The target is acylphosphatase from Eubacteriales.

Target sequence: MIRKHLYVMGRVQGVGFRFFAQRQAAAFHLSGYVQNLDNGMVELEIQGEPEDIEKFLLAVSRGTTWIQPERIWQEDMPVTPESGFYRKG

Starting minibinder sequence: MEKLLKELEEIVEKLRKLLEKGGLNEKNAEEFRKLRRKFEKIQRKIAKKKNLSREERREFVLLKFMAEDVNEAFLRISAREAARQ

This is the structural model for those sequences.
Amino acid sequence: MIRKHLYVMGRVQGVGFRFFAQRQAAAFHLSGYVQNLDNGMVELEIQGEPEDIEKFLLAVSRGTTWIQPERIWQEDMPVTPESGFYRKG
Amino acid sequence: MEKLLKELEEIVEKLRKLLEKGGLNEKNAEEFRKLRRKFEKIQRKIAKKKNLSREERREFVLLKFMAEDVNEAFLRISAREAARQ
């Protein structure tokens, strides 16, 4: 079990990204959150098994017709007791 | 930390202004590469710090992304200039 802190830039606000992230987190059994930032980035924390996090990152990198991520930053962080994946803001 | 982040912000603005001049002459290209090296040095200093606030990290990552965008634009202009020769 690991936890990652992410920032995503691109065409990622106002295009359904937070809903997309929730669906992917559910599919890959991840906990954490997704939040739009005032500066145009989307911030996430995702927690789960390394393989599931990798699948999530691939899905986010691909995006959808409407969601066009261009840059992703990630950093490992401590795990925390948490269930569920929430939309903040 | 605020001083280092301000320095990065200033470098990004200088990089953007160099691209706005439109063309790459030898002087502008060298100045661009010099500013990129300075950005990378400061970026490494910030990356070694362990007590960035959440707001400081958000700003740092945004500046990294903006610098990457400007660098890609610089590379496109450089390739275009090379093709014209």

However plausible they look, the structures and binding effects described here were computed, not measured.

## Candidate 1: position 62

The first substitution in the binder was L to A at position 62, in helix 3. Predicted binding was essentially unchanged, and the starting design remained the incumbent, or best design so far. Leucine had rested against the target's N39 and M41, while alanine reached only M41. The contact with N39 apparently added little.

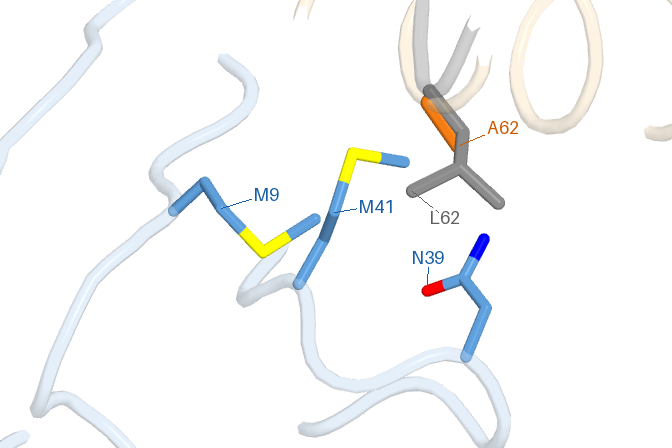
L to A at position 62, with the old side chain in gray, the new one in orange and target residues M9, N39 and M41 in blue. Here and below, any dashes link polar atoms that lie close in one sampled model; the text counts only contacts that most of the models share.

## Candidate 2: positions 62 and 65

This candidate combined L to R at position 62 with F to A at position 65. Predicted affinity decreased sharply, and both were discarded. The binder's F65, also in helix 3, had nestled among target residues Y7, M9, M41, R71, I72 and W73. The candidate had no reliable bound structure. Removing a ring from that largely hydrophobic patch is a likely cause, though the new charge at position 62 may have contributed.

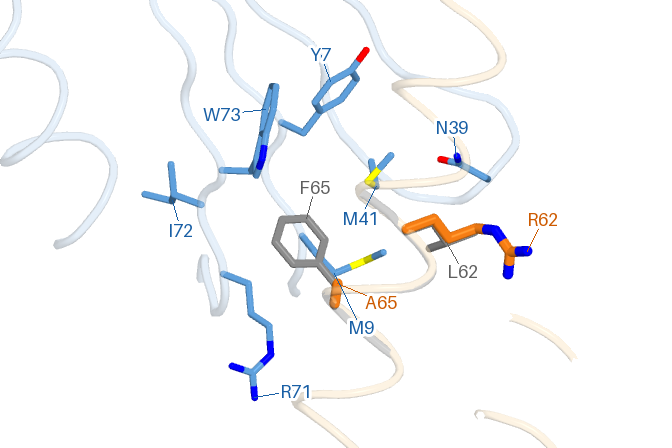
F to A at position 65 and L to R at position 62, overlaid on the incumbent's pose near target residues Y7, M9, M41 and W73.

## Candidate 3: positions 54 and 61

With R to Q at position 54 and V to L at position 61, both in helix 3, predicted binding was far weaker than the incumbent's. The binder's R54 had made salt bridges to the target's E43 and E45 and hydrogen bonds to its H5 and Y33. Binder V61 had sat against target Y7 and W73. Glutamine lacks the charge for those bridges, and leucine needs more room than valine. Either could explain why this candidate could not be placed with confidence.

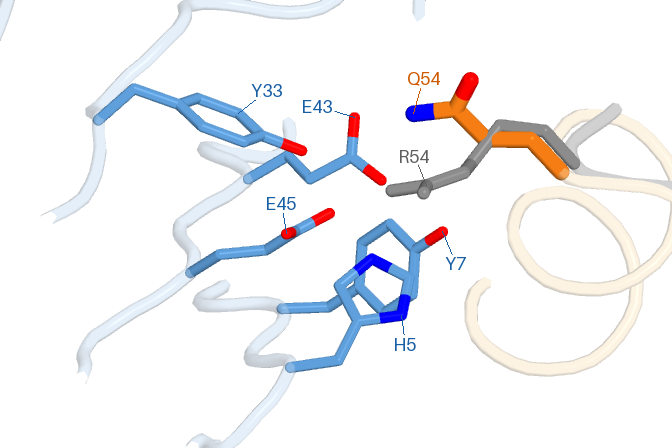
R to Q at position 54, overlaid on the incumbent's pose beside target residues H5, Y33, E43 and E45.

## Candidate 4: positions 54 and 58

Next came R to N at position 54 and R to T at position 58. The pair scored far below the incumbent. One helical turn from R54, the binder's R58 had lain against target Y7 and L37 and also bridged to target E43. The new contacts were uncertain, but short neutral side chains would presumably leave the target's glutamates without their positive partners.

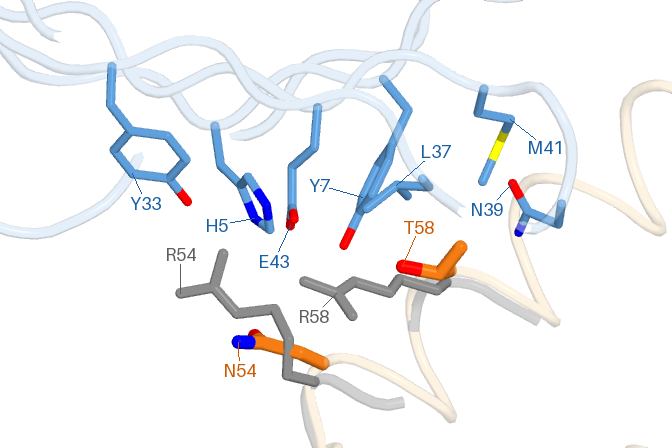
R to N at position 54 and R to T at position 58, superimposed on the incumbent's pose near target residues H5, Y7, Y33, L37 and E43.

## Candidate 5: positions 65 and 78

Together, F to L at position 65 and S to A at position 78 were expected to reduce affinity greatly, so neither was kept. The binder's S78, farther along helix 3, had no lasting contact with the target. Suspicion therefore fell on the loss of the broad phenylalanine ring, although the substitutions were not separated and no trustworthy complex emerged.

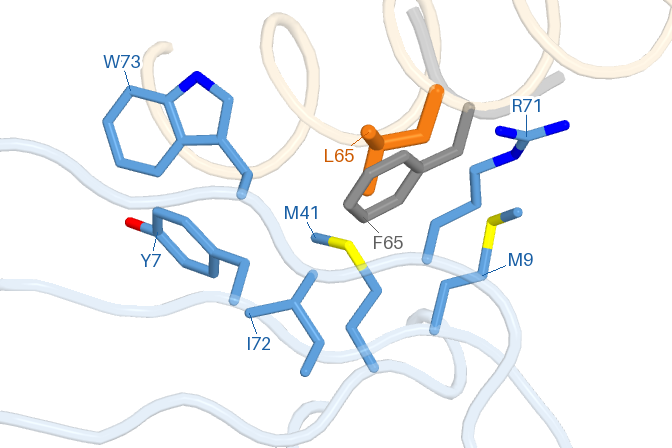
F to L at position 65 among target residues Y7, M9, M41, R71, I72 and W73.

## Candidate 6: positions 30 and 68

The substitutions here were E to K at position 30, in helix 2, and E to Q at position 68, in helix 3. Predicted binding was stronger, and this candidate became the incumbent. The binder's E68 had formed a salt bridge with target R71. Glutamine stayed against that arginine and made a hydrogen bond instead, while position 30 had no persistent target contact before or after.

With binder D69 and E72 also paired with R71, the charge at position 68 may have been dispensable. Both substitutions also shifted the binder's net charge in the positive direction, and neither can take sole credit.

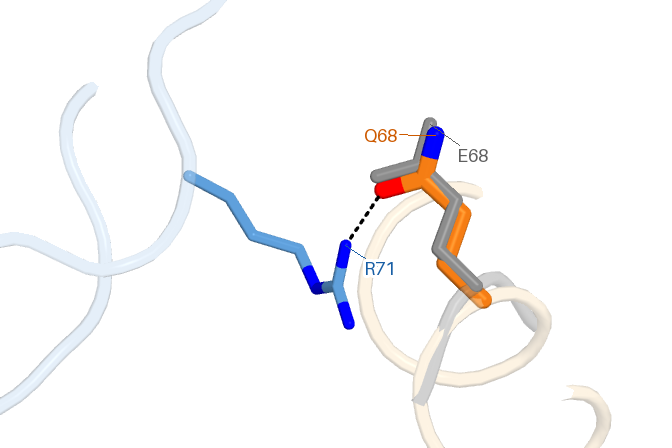
E to Q at position 68 beside target residue R71.

## Candidate 7: positions 58 and 72

The new incumbent received R to H at position 58 and E to D at position 72. Predicted affinity decreased steeply, and both were dropped. The bound arrangement was too uncertain to read. Histidine, short and mostly neutral, probably could not replace arginine's bridge to target E43, while aspartate offered less reach toward target R71.

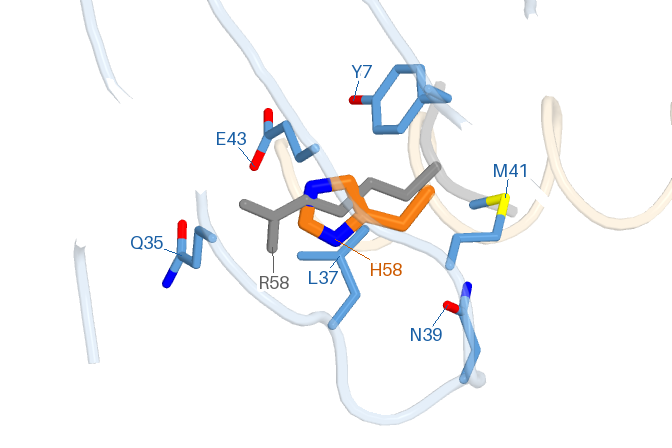
R to H at position 58 near target residues Y7, L37 and E43.

## Candidate 8: positions 58 and 62

Pairing R to K at position 58 with L to D at position 62 left predicted binding much weaker, with no dependable placement on the target. Lysine preserves the positive charge but lacks the flat guanidinium group that had met target E43. Aspartate put a charge where the incumbent's leucine touched target M9, N39 and M41, a fairly greasy spot. Either change could have been responsible.

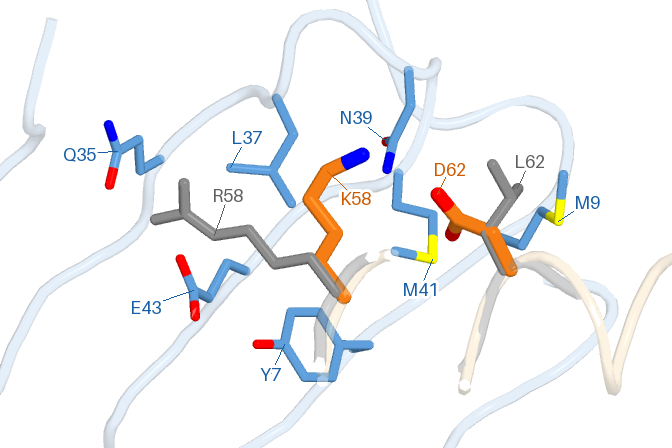
R to K at position 58 and L to D at position 62, overlaid on the incumbent's pose near target residues Y7, M9, M41 and E43.

## Candidate 9: positions 57 and 58

A candidate carrying R to T at position 57 and R to H at position 58 scored far below the incumbent. The binder's R57 had stretched along target Y7 and W73 and formed a salt bridge with target E75. No reliable new contacts could be assigned, but removing neighboring positive charges plausibly cost the links to both E75 and E43 on the target.

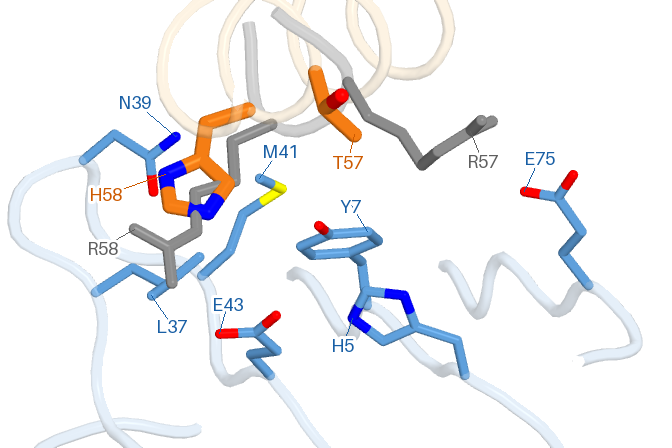
R to T at position 57 and R to H at position 58, with target residues Y7, L37, E43 and E75.

## Candidate 10: positions 62 and 69

Aromatic rings entered through L to F at position 62 and D to W at position 69. Predicted binding was about the same, so the incumbent stayed. Phenylalanine touched target M9, N39 and M41, just as leucine had. Tryptophan gave up aspartate's salt bridge and only grazed target R71. Both positions seemed tolerant, unless a gain at one masked a loss at the other.

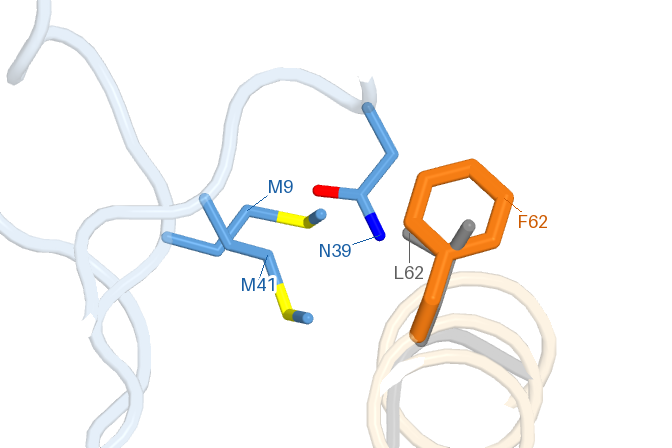
L to F at position 62 beside target residues M9, N39 and M41.

## Candidate 11: position 58

On its own, R to E at position 58 was expected to reduce affinity drastically, and it was not adopted. It placed a negative charge where arginine had paired with the target's negative E43. Repulsion in place of attraction is the natural inference, though the modelled complex was too uncertain to show it.

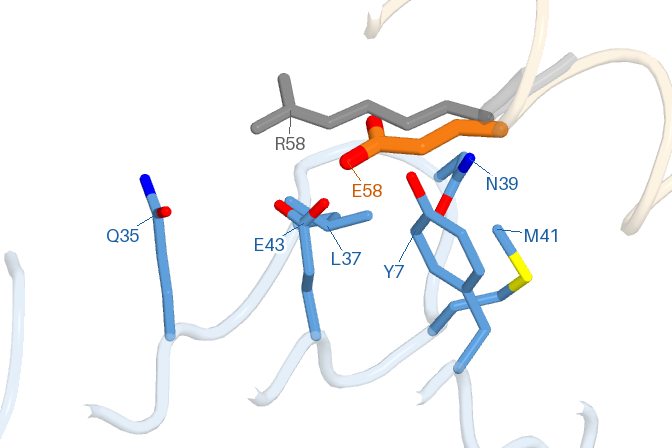
R to E at position 58, superimposed on the incumbent's pose near target residues Y7, L37 and E43.

## Candidate 12: positions 65 and 72

F to L at position 65 returned, now with E to D at position 72. Predicted binding was greatly reduced. Aspartate maintained the salt bridge to target R71. Leucine still touched target M9, R71 and W73, but no longer reached Y7, M41 or I72.

Elsewhere, binder R54, R57 and L62 lost their packing against target H5, Y7 and M9, respectively, while binder V61 picked up target M41. The pattern suggests that the phenylalanine ring helped seat the whole helix.

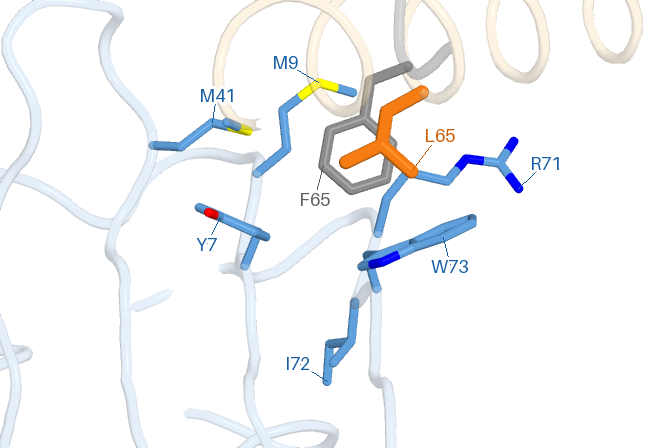
F to L at position 65, shown with target residues Y7, M9, M41, R71, I72 and W73.

## Candidate 13: position 57

The only substitution was R to K at position 57. Predicted affinity increased, making this the new incumbent. Lysine retained arginine's contacts with target Y7 and W73 and its salt bridge to target E75, and it also packed against that glutamate. The slimmer side chain may have fitted more comfortably while supplying the same charge.

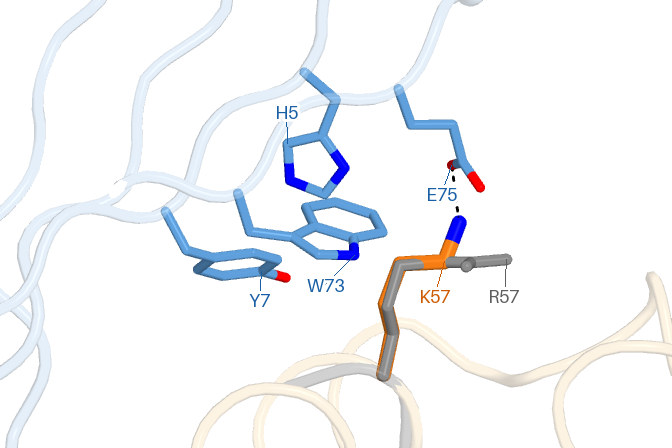
R to K at position 57 near target residues Y7, W73 and E75.

## Candidate 14: position 72

Tried alone, E to D at position 72 left predicted binding practically unchanged and was not carried forward. The shorter acid still formed a salt bridge with target R71. This suggests that the large losses in candidates 7 and 12 came mainly from their other substitutions, at positions 58 and 65.

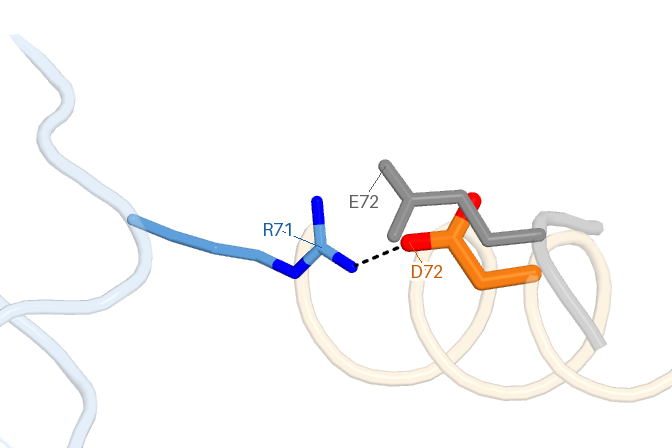
E to D at position 72 beside target residue R71.

## Candidate 15: positions 23 and 66

This candidate joined G to T at position 23, in a loop, with M to Q at position 66, in helix 3. Predicted binding was improved, and both passed into the incumbent. Neither position touched the target consistently before or after, so the contacts do not explain the gain.

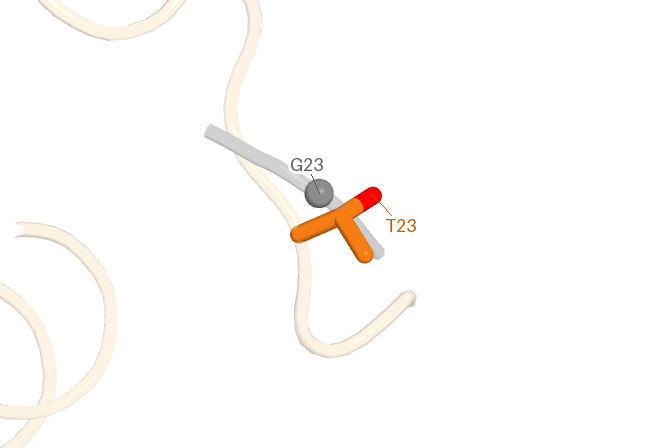
G to T at position 23, with no target residue near enough to be drawn.

## Candidate 16: position 61

V to L at position 61 appeared again, this time by itself. It scored far below the incumbent. Valine had fitted against the rings of target Y7 and W73, whereas the leucine version found no convincing placement. The space there may be too tight for a longer, differently branched side chain. This substitution alone might have accounted for the loss in candidate 3.

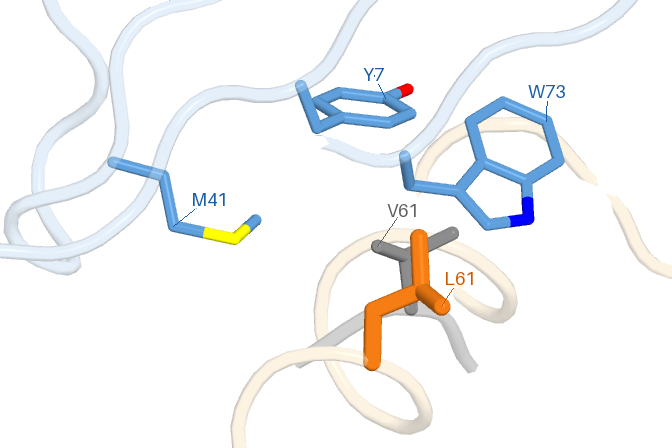
V to L at position 61 near target residues Y7, M41 and W73.

## Candidate 17: position 58

With R to Q at position 58, predicted binding was weaker, and the incumbent held. Glutamine preserved the packing against target Y7 and L37 but lost the salt bridge to target E43. A hydrogen bond gained between binder R54 and target H5 did not make up the difference. The charge at position 58 therefore seemed to matter beyond the packing.

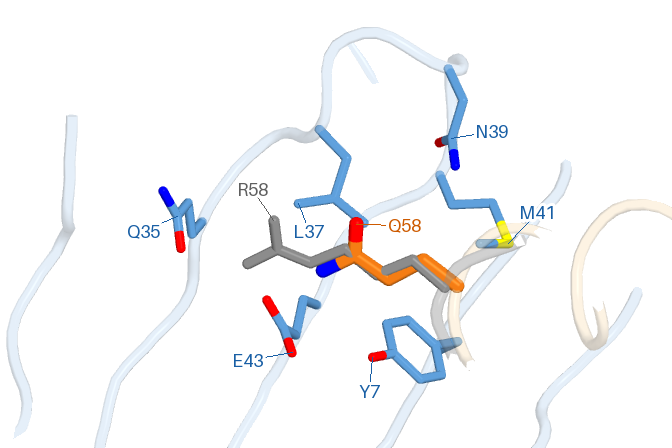
R to Q at position 58 near target residues Y7, L37 and E43.

## The resulting design

Candidate 15 was the best overall, with predicted binding far stronger than that of the starting design. It carried G to T at position 23, E to K at position 30, R to K at position 57, M to Q at position 66 and E to Q at position 68.

Final sequence: MEKLLKELEEIVEKLRKLLEKGTLNEKNAKEFRKLRRKFEKIQRKIAKKKNLSREEKREFVLLKFQAQDVNEAFLRISAREAARQ

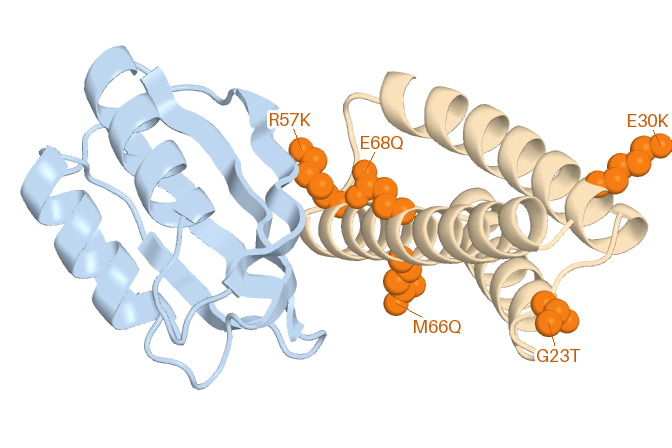
The whole final complex, with the target in pale blue, the binder in pale orange and the side chains that differ from the start as orange spheres.

## What the predictions favored

The predictions favored binder helix 3 lying against the target's strands, with a closely fitted hydrophobic center. That meant phenylalanine at position 65, on the patch around target Y7, M9, M41 and W73, and compact valine at position 61. Position 62 was more forgiving and accepted alanine or phenylalanine.

On one side of this center, the target's glutamates were best met by positive charge: arginine at position 58 for E43, lysine at position 57 for E75, and probably arginine at position 54 for E43 and E45, though that position was never changed alone. On the other side, target R71 was partnered by glutamine at position 68, either acid at position 72 and an apparently replaceable aspartate at position 69.

The changes to avoid, by these predictions, were leucine at position 61, a smaller side chain at position 65, and removal or reversal of the charge at position 58. Lysine at position 58 and charged residues at position 62 also deserve caution, although they were tried only alongside other substitutions.